Redesigning an antibody Fv against beta-hydroxyacyl-ACP dehydratase

The starting design is an antibody Fv that sits against the strands of beta-hydroxyacyl-ACP dehydratase from Candidatus Buchananbacteria, mainly through its heavy-chain loops. All structures and outcomes here are computed, not measured in a laboratory.

Target sequence: MPRRTTLDSINESLAEIVPHGSLRFVEEIRNFDLKKRTLKATLKVTKKHCDGHYPGQPIFPGLLSAEALVQAGSVLLYLLKPARYRRKSPVLVTMNGLQFKEAMRPGDLLWLEVKLTRLRWSSAQFMGRIYIYRERKIGREAVSDADRLTAAIIESWSISFLTKTDPKREN

Starting design: VH: QVQLVQSGAEVKKPGASVKVSCKASGYVNPFQEINWVRQAPGQGLEWIGWIRLKLPGAKYNEKFKGRVTMTRDTSISTAYMELSRLRSDDTAVYYCATAEHFMGEIDFYWGQGTLVTVSS VL: DIQMTQSPSSLSASVGDRVTITCKASQNVNKYLAWFQQKPGKAPKALIYSATNRQSGVPSRFSGSGSGTDFTLTISSLQPEDFATYYCQQSRSKQWTFGQGTKLEIK

Backbone model:
């Protein structure tokens, strides 16, 4: 029986790992390294992401891009601690040093880079950056890693682990 | 991590063509370029061009335009560089190389090199 | 096109010496400058990226400085294993342009 890669398996399960419905912004996990505690993911910005923000000038809301990084961090946490992740919900507690450096528009491919910097029994801390790969005015040959733009920086964010409630008892 | 493994050494006669392969493993960024660089005996490094493995895109050094064709096979993550109308001064080691970016850090990966000897 | 000029073309020095190699770009390349070491028969090895940042695993005696058009690689205390040829490389123009190289010989 052919074996699927771990990366393929994670991408097929993203809706379960990040159960946010229409608010899930992490679309594809591109790479991860469990020893370095790093992960790369992508999000393609669409006009729908920018609905109402702003008419005639669609711009992806910066705070939603920060949410995309947080979601990418949750996937990394799932990969590192799957049993804990199944039993507990990560809840955002702090976010420090958030900077938006470029407007994100429909057609932009956002590269989400996250690193887990500290892991405790009850909490975890991350850092992250968002890059844009965008065609420049000088032609299509110019879209490369060297041409990527820094769109956002989060110096750190932390989560706390909250024990999941029993669904049958919540009503 | 990225690893680049190249095809073996080749001996060619003037006027022939050579096609060198570069197989990439661990490659994830679709915009990442595979660069081709050559080095003649006792000489410096000379950039030939780059090609992407997963998305369209290539750029050629004007010096080689018309004699170099870069291609790829995305199903096996392999880039190719073909040099035609070979001359004796095309004798060189041909390298593939790439740069990987992460949060402002850059890691460079080089293939082991492929010696192409052009002799009559 | 951007040209990269290294100085000197060759250099002889003794173990323990401080060695300085310079690289000049014909146009502003900002920080898009790397330094490579190459030993005979081997692929180049990156020492410095983004003009000043040392690659992981590279000894602290190697340092890079400069921005824009003028760049310097410094080896603070030359070791026997540092015998090699050194290249600067710009990448700002979306192509790689190498300097002509500096051959470092140990006396």
């Amino acid at each position: 029986m052919p074996r699927r890669t771990t990366l393929d398996s994670i991408n097929e399960s993203l809706a379960e790992i990040v159960p946010h419905g229409s608010l899930r912004f992490v679309e594809e996990i591109r790479n991860f390294d469990l020893k370095k505690r790093t992960l790369k993911a992508t999000l393609k910005v669409t006009k729908k992401h920018c609905d109402g923000h702003y008419p005639g000038q669609p711009i992806f809301p910066g705070l939603l891009s920060a949410e995309a990084l947080v979601q990418a961090g949750s996937v990394l946490l799932y990969l590192l601690k799957p049993a804990r992740y199944r039993r507990k919900s990560p809840v955002l507690v702090t976010m420090n040093g958030l900077q938006f450096k470029e407007a994100m528009r429909p057609g932009d491919l956002l590269w989400l880079e996250v690193k887990l910097t500290r892991l405790r029994w009850s909490s975890a801390q991350f850092m992250g950056r968002i890059y844009i790969y965008r065609e420049r005015k000088i032609g299509r040959e110019a879209v490369s890693d060297a041409d990527r733009l820094t769109a956002a920086i989060i110096e750190s964010w932390s989560i706390s682990f909250l024990t999941k409630t029993d669904p049958k008892r919540e009503n | 991590q990225v690893q680049l493994v190249q095809s073996g050494a080749e001996v060619k006669k003037p006027g022939a063509s050579v096609k060198v392969s570069c197989k990439a493993s661990g490659y994830v960024n679709p915009f990442q370029e595979i660069n081709w660089v050559r080095q003649a005996p006792g000489q410096g490094l000379e950039w030939i061009g780059w090609i992407r493995l997963k998305l369209p895109g290539a750029k050629y050094n004007e010096k080689f335009k018309g004699r170099v064709t870069m291609t790829r096979d995305t199903s096996i993550s392999t880039a190719y560089m073909e040099l035609s109308r070979l001359r004796s001064d095309d004798t060189a080691v041909y390298y593939c190389a790439t740069a990987e970016h992460f949060m402002g850090e850059i890691d460079f990966y080089w293939g082991q090199g492929t010696l192409v000897t052009v002799s009559s | 096109d951007i040209q990269m000029t290294q100085s000197p073309s060759s250099l002889s020095a003794s173990v323990g010496d401080r060695v300085t190699i310079t690289c000049k770009a014909s146009q502003n390349v900002n920080k898009y400058l790397a330094w490579f070491q190459q030993k005979p028969g081997k692929a180049p090895k990156a020492l410095i990226y983004s003009a000043t940042n040392r690659q992981s695993g590279v000894p602290s005696r190697f340092s890079g400085s400069g921005s824009g058009t003028d760049f310097t690689l410094t080896i603070s205390s030359l070791q026997p294993e540092d015998f090699a040829t050194y290249y600067c490389q710009q990448s700002r123009s979306k192509q790689w342009t190498f300097g002509q190289g500096t051959k470092l010989e140990i006396k």

Residues are numbered sequentially along each chain. In CDR-H3, heavy-chain Phe102 lies against target Thr38, Lys40 and Glu113, while its neighbour Met103 hydrogen-bonds through its backbone to target Glu113 and Arg129. CDR-H1 rests on target Trp111 and Tyr133. Salt bridges join heavy-chain Glu100 to target Lys40 and light-chain Lys94 to target Asp147. Each mutant is made from, and compared with, the best design so far.

The predicted consequence of heavy-chain Phe102→Leu with light-chain Ser91→Val/Lys94→Leu is greatly weakened binding. The Fv can no longer be placed reliably on the target. Losing the aromatic ring or the bridge to target Asp147 could be responsible, but the mutations cannot be separated.

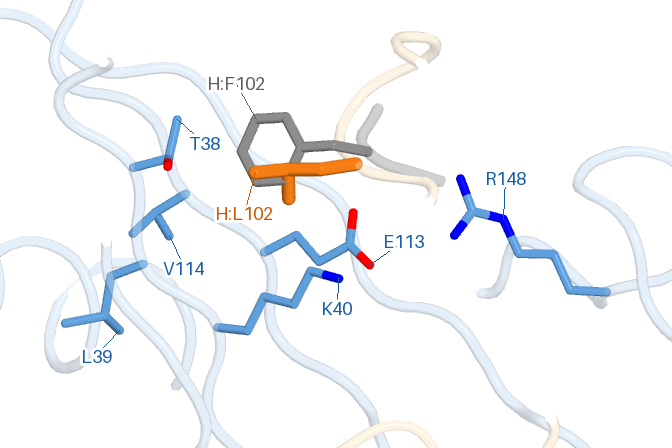
Heavy-chain Phe102→Leu, old side chain gray and new orange, with target residues including Thr38, Lys40 and Glu113 in blue. Throughout, dashed lines are the polar contacts of just the one model drawn; the text counts only contacts that most of the models share.

The modelled effect of heavy-chain Asn29→Asp on binding is strongly positive. The asparagine leans on target Trp111, whereas the similarly sized aspartate forms a salt bridge with target Lys40, suggesting that the charge is what helps. The Fv shifts, and light-chain Lys94 gains contact with target Ser144. This mutation is carried forward.

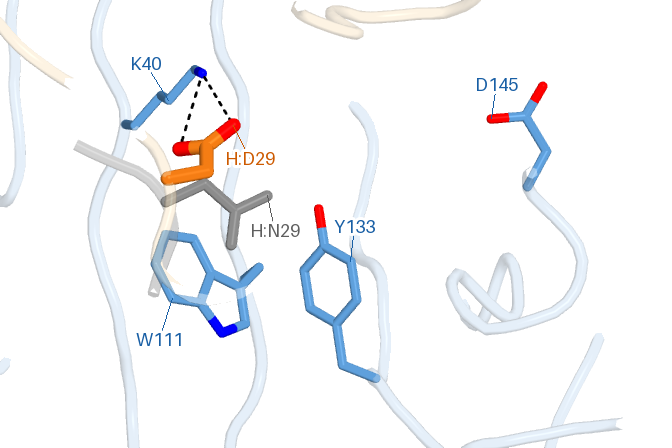
Heavy-chain Asn29→Asp with target Lys40, Trp111, Tyr133 and Asp145.

Here heavy-chain Lys59→Arg/Phe102→Leu with light-chain Lys94→Thr sharply lowers predicted binding. Beforehand, heavy-chain Lys59 pairs with target Glu141, heavy-chain Phe102 covers the strands, and light-chain Lys94 pairs with target Asp147. The mutant yields no dependable structure, so the contacts cannot show which change matters most.

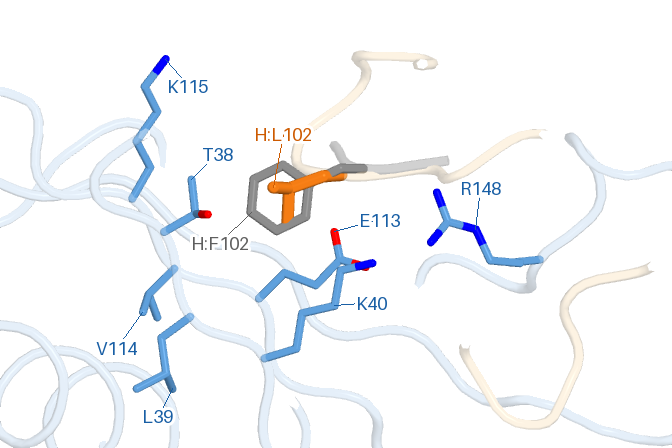
Heavy-chain Phe102→Leu near target Thr38, Lys40, Glu113 and Lys115.

Heavy-chain Asp29→Asn with light-chain Arg92→Ile/Ser93→Thr is expected to give a far poorer binder than the best design so far. The asparagine returns to target Trp111, giving up the bridge to Lys40. Light-chain position 92 loses its backbone hydrogen bond with target Ser144, and light-chain Lys94 its bridge to target Asp147. Undoing the earlier gain probably contributes, though the light-chain mutations may too.

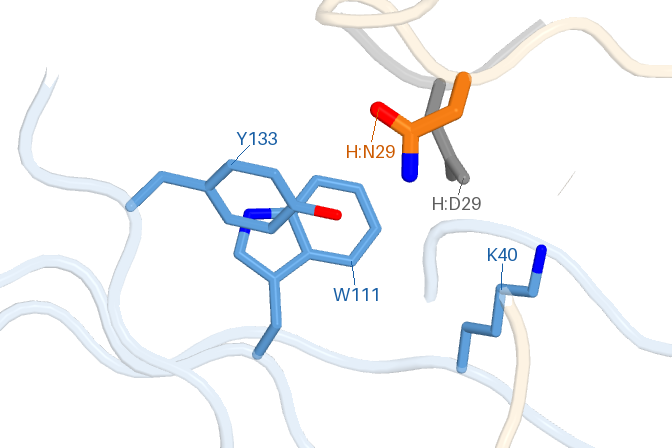
Heavy-chain Asp29→Asn with target Lys40, Trp111 and Tyr133.

The computed consequence of heavy-chain Lys54→Leu is weakened binding. The lysine has no stable partner, the leucine only grazes target Arg30, and heavy-chain Pro30 gains contact with that same arginine. These contacts do not explain the decline.

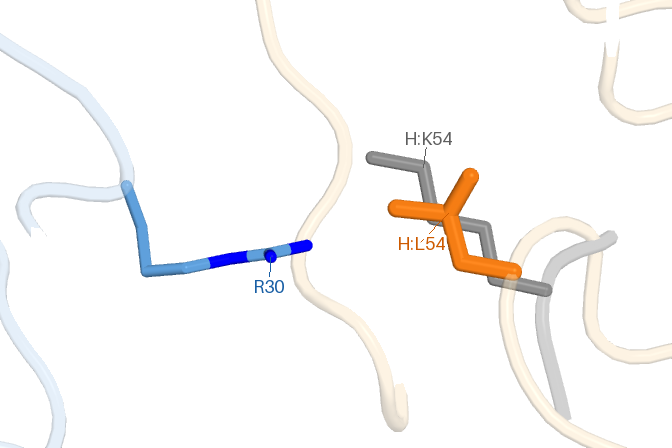
Heavy-chain Lys54→Leu beside target Arg30.

The effect of heavy-chain Phe102→Lys on predicted binding is strongly negative. This mutation alone leaves the Fv without a credible position on the target. A flat ring probably covers target Thr38 and the hydrocarbon stems of Lys40 and Glu113 in a way that a flexible, charged side chain cannot.

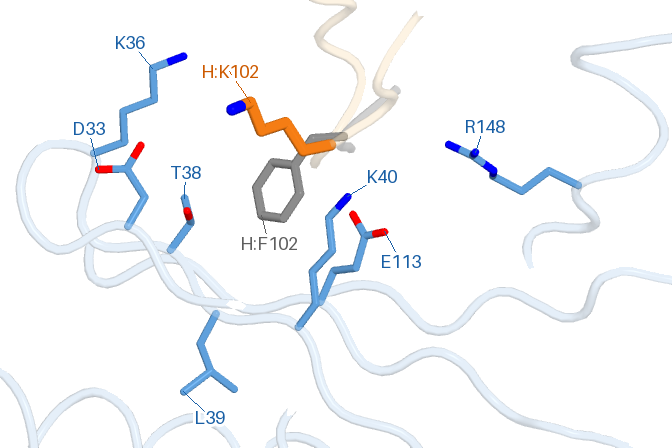
Heavy-chain Phe102→Lys near target Lys36, Thr38, Lys40 and Glu113.

Here heavy-chain Gly104→Asp raises predicted binding. The glycine merely brushes target Tyr131, while the aspartate forms a salt bridge with target Arg129. As the Fv resettles, heavy-chain Phe102 takes over contact with target Lys115 from heavy-chain Met103, whose backbone gains a hydrogen bond to target Arg148. Either the charge pair or the new seating may account for the gain, and the mutation is kept.

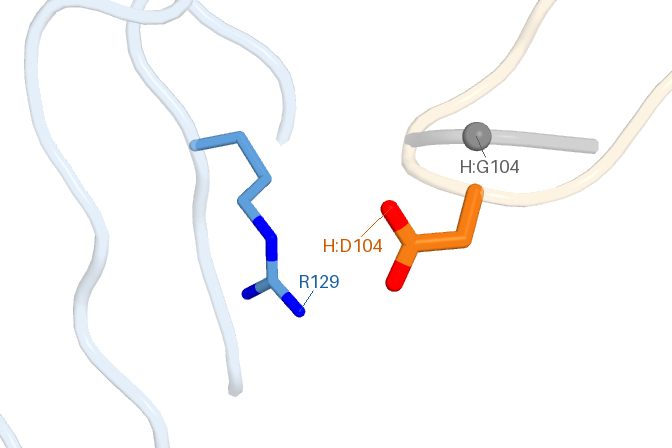
Heavy-chain Gly104→Asp beside target Arg129.

Heavy-chain Glu33→His/Leu55→Lys/His101→Arg is predicted to give a better binder than the best design so far. Two previously idle heavy-chain positions engage: His33 hydrogen-bonds to target Asp145, and Lys55, joined by Arg52, pairs with target Glu135. Heavy-chain Arg101 keeps the histidine's backbone bond to target Lys40 and its contact with Arg148, now at the price of adjacent positive charges, while heavy-chain Glu100 loses its salt bridge. A better match to the target's acidic residues plausibly outweighs these costs, although no single mutation can be credited. All three are carried forward.

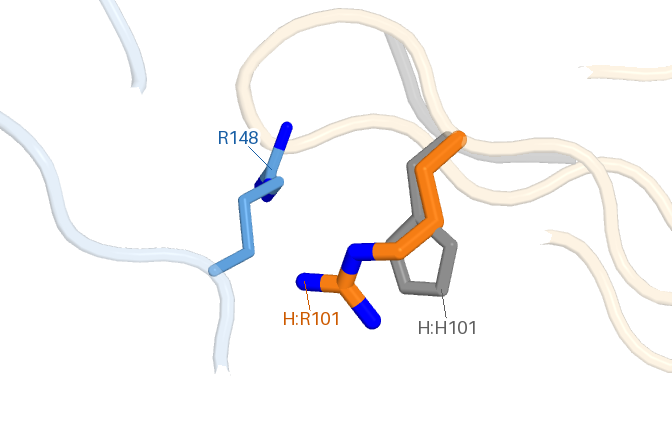
Heavy-chain His101→Arg beside target Arg148.

The expected consequence of light-chain Lys94→Thr is weakened binding. Although close to the positive target Arg136, the lysine bridges target Asp145 and Asp147 and hydrogen-bonds to the backbone of Ala146. The short, neutral threonine only skims target Val143 and Ser144. The Fv moves, and heavy-chain His33 and Trp50 release target Asp145, whose new bridge to heavy-chain Arg101 apparently does not compensate.

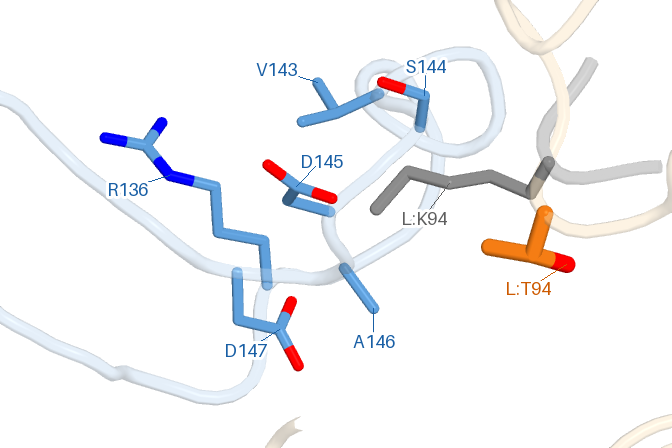
Light-chain Lys94→Thr with target Arg136 and Val143 through Asp147.

The effect of heavy-chain Trp50→His on modelled binding is negative. The tryptophan rests against target Asp145, but the smaller histidine makes no lasting contact. Light-chain Lys94 also loses its bridge to that aspartate, and heavy-chain Phe31 leaves target Ala146, so the large ring may support the contacts around it.

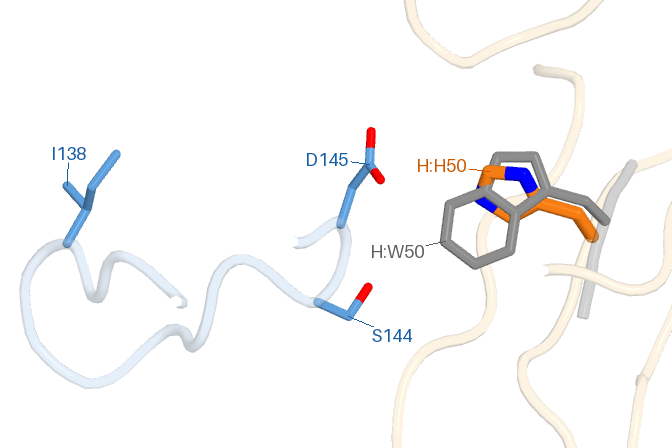
Heavy-chain Trp50→His with target Ile138, Ser144 and Asp145.

Here heavy-chain Lys59→Arg keeps predicted binding about steady. In this background either side chain only just reaches target Ile138, consistent with a peripheral position that accepts a swap of like charges. The lysine is retained.

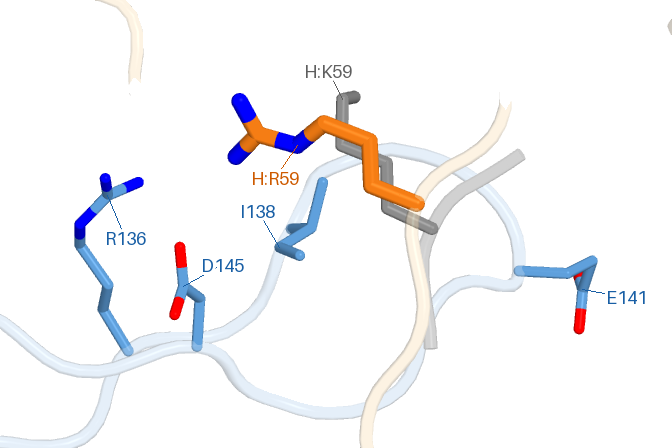
Heavy-chain Lys59→Arg with target Arg136, Ile138, Glu141 and Asp145.

Heavy-chain Phe31→Gly/Glu100→Lys/Arg101→Tyr is expected to give a much poorer binder than the best design so far. Glycine forfeits the ring's contacts with target Trp111, Tyr133 and Ala146, while the lysine, like the glutamate, scarcely meets target Asn31. The tyrosine removes the charge conflict with target Arg148 and adds contact with Asp145 and Ala146. In the shifted complex, heavy-chain Asp104 regains a bridge to target Arg129, but heavy-chain His33 and Trp50 lose target Asp145. The missing phenylalanine is a plausible cause, though it is not tested alone.

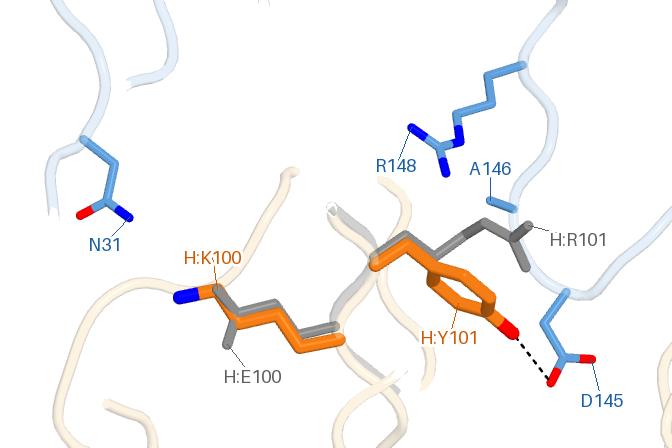
Heavy-chain Glu100→Lys/Arg101→Tyr with target Asn31, Asp145, Ala146 and Arg148.

The predicted consequence of light-chain Lys94→Tyr is weakened binding. The tyrosine lies along target Ala142, Val143 and Ser144 and hydrogen-bonds to Asp147, but cannot form the lysine's salt bridges. The Fv shifts, and heavy-chain Phe31, His33 and Trp50 lose contacts. Taken with the threonine mutant, this suggests that bulk is no substitute for positive charge here.

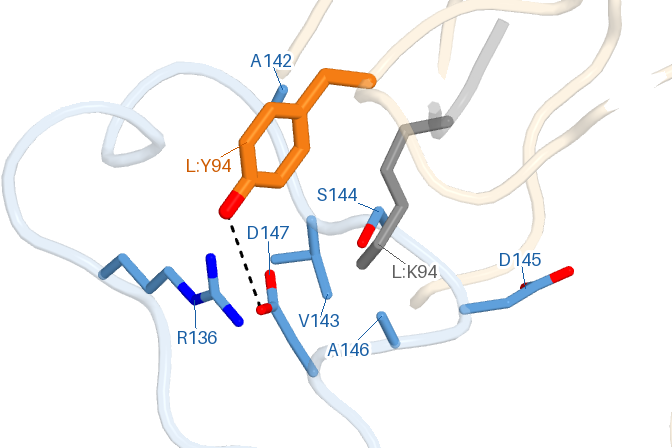
Light-chain Lys94→Tyr with target Arg136 and Ala142 through Asp147.

The computed effect of heavy-chain Glu100→Leu/Phe102→Arg/Glu105→Asn on binding is strongly negative. No trustworthy arrangement of the complex emerges. Heavy-chain Glu100 has little contact to lose, but the other mutations remove the ring covering the strands and a salt bridge to target Lys115. The result resembles that of heavy-chain Phe102→Lys, without singling out one cause.

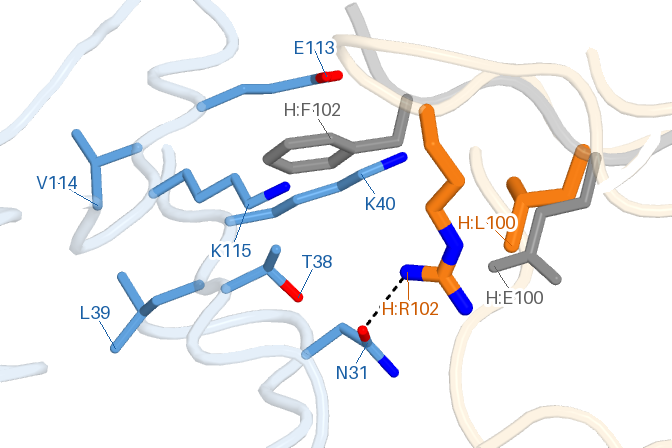
Heavy-chain Glu100→Leu/Phe102→Arg near target Asn31, Thr38, Lys40, Glu113 and Lys115.

Here heavy-chain Asp29→Pro lowers predicted binding. The salt bridge to target Lys40 gives way to a glancing contact, and a new contact between heavy-chain Tyr27 and target Trp111 does not appear to make up for it. As with asparagine, the missing negative charge is the likely reason.

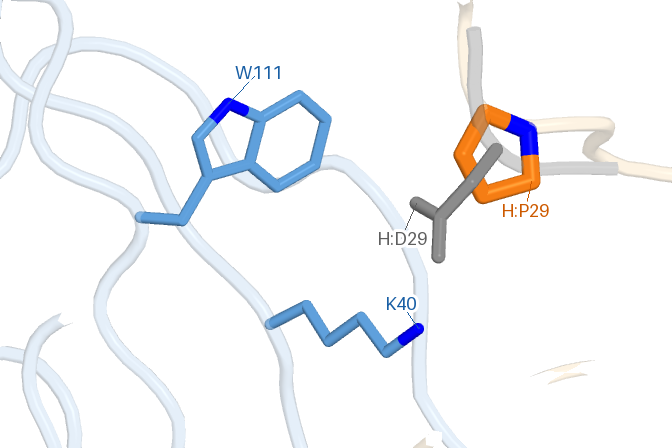
Heavy-chain Asp29→Pro with target Lys40 and Trp111.

The best design overall carries heavy-chain Asn29→Asp/Glu33→His/Leu55→Lys/His101→Arg/Gly104→Asp and an unchanged light chain. Its interface is modelled with confidence, and it is predicted to bind far better than the starting design.

Final design: VH: QVQLVQSGAEVKKPGASVKVSCKASGYVDPFQHINWVRQAPGQGLEWIGWIRLKKPGAKYNEKFKGRVTMTRDTSISTAYMELSRLRSDDTAVYYCATAERFMDEIDFYWGQGTLVTVSS VL: DIQMTQSPSSLSASVGDRVTITCKASQNVNKYLAWFQQKPGKAPKALIYSATNRQSGVPSRFSGSGSGTDFTLTISSLQPEDFATYYCQQSRSKQWTFGQGTKLEIK

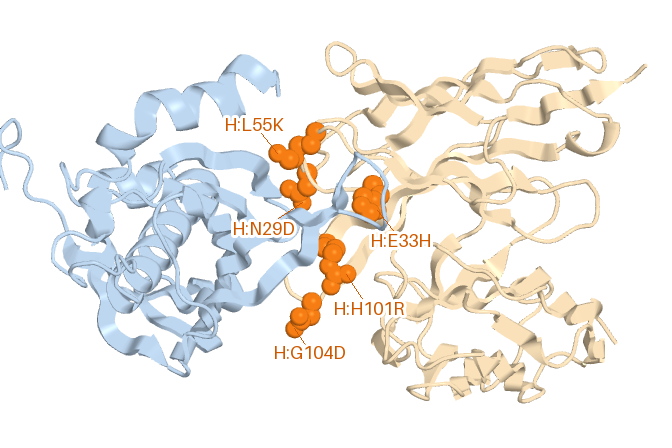
The whole final complex, target pale blue and binder pale orange, with side chains that differ from the start as orange spheres.

Against this target, the predictions favor a hydrophobic centre surrounded by complementary charges. The centre calls for heavy-chain Phe102 over target Thr38, Lys40 and Glu113, as every mutant lacking it fares far worse. Heavy-chain Met103 and Phe31 add nonpolar contact, although neither is tested alone.

Around this centre, single mutations support an acid at heavy-chain position 29 for target Lys40, a large aromatic at heavy-chain position 50 against target Asp145, and lysine at light-chain position 94 for target Asp145 and Asp147. Aspartate is also favored over glycine at heavy-chain position 104, though its bridge to target Arg129 is absent from the final model. Heavy-chain His33, Lys55 and Arg101 are supported only as a group. The predictions argue against replacing the central ring, shrinking heavy-chain Trp50, putting leucine at heavy-chain position 54, or exchanging heavy-chain Asp29 or light-chain Lys94 for neutral side chains.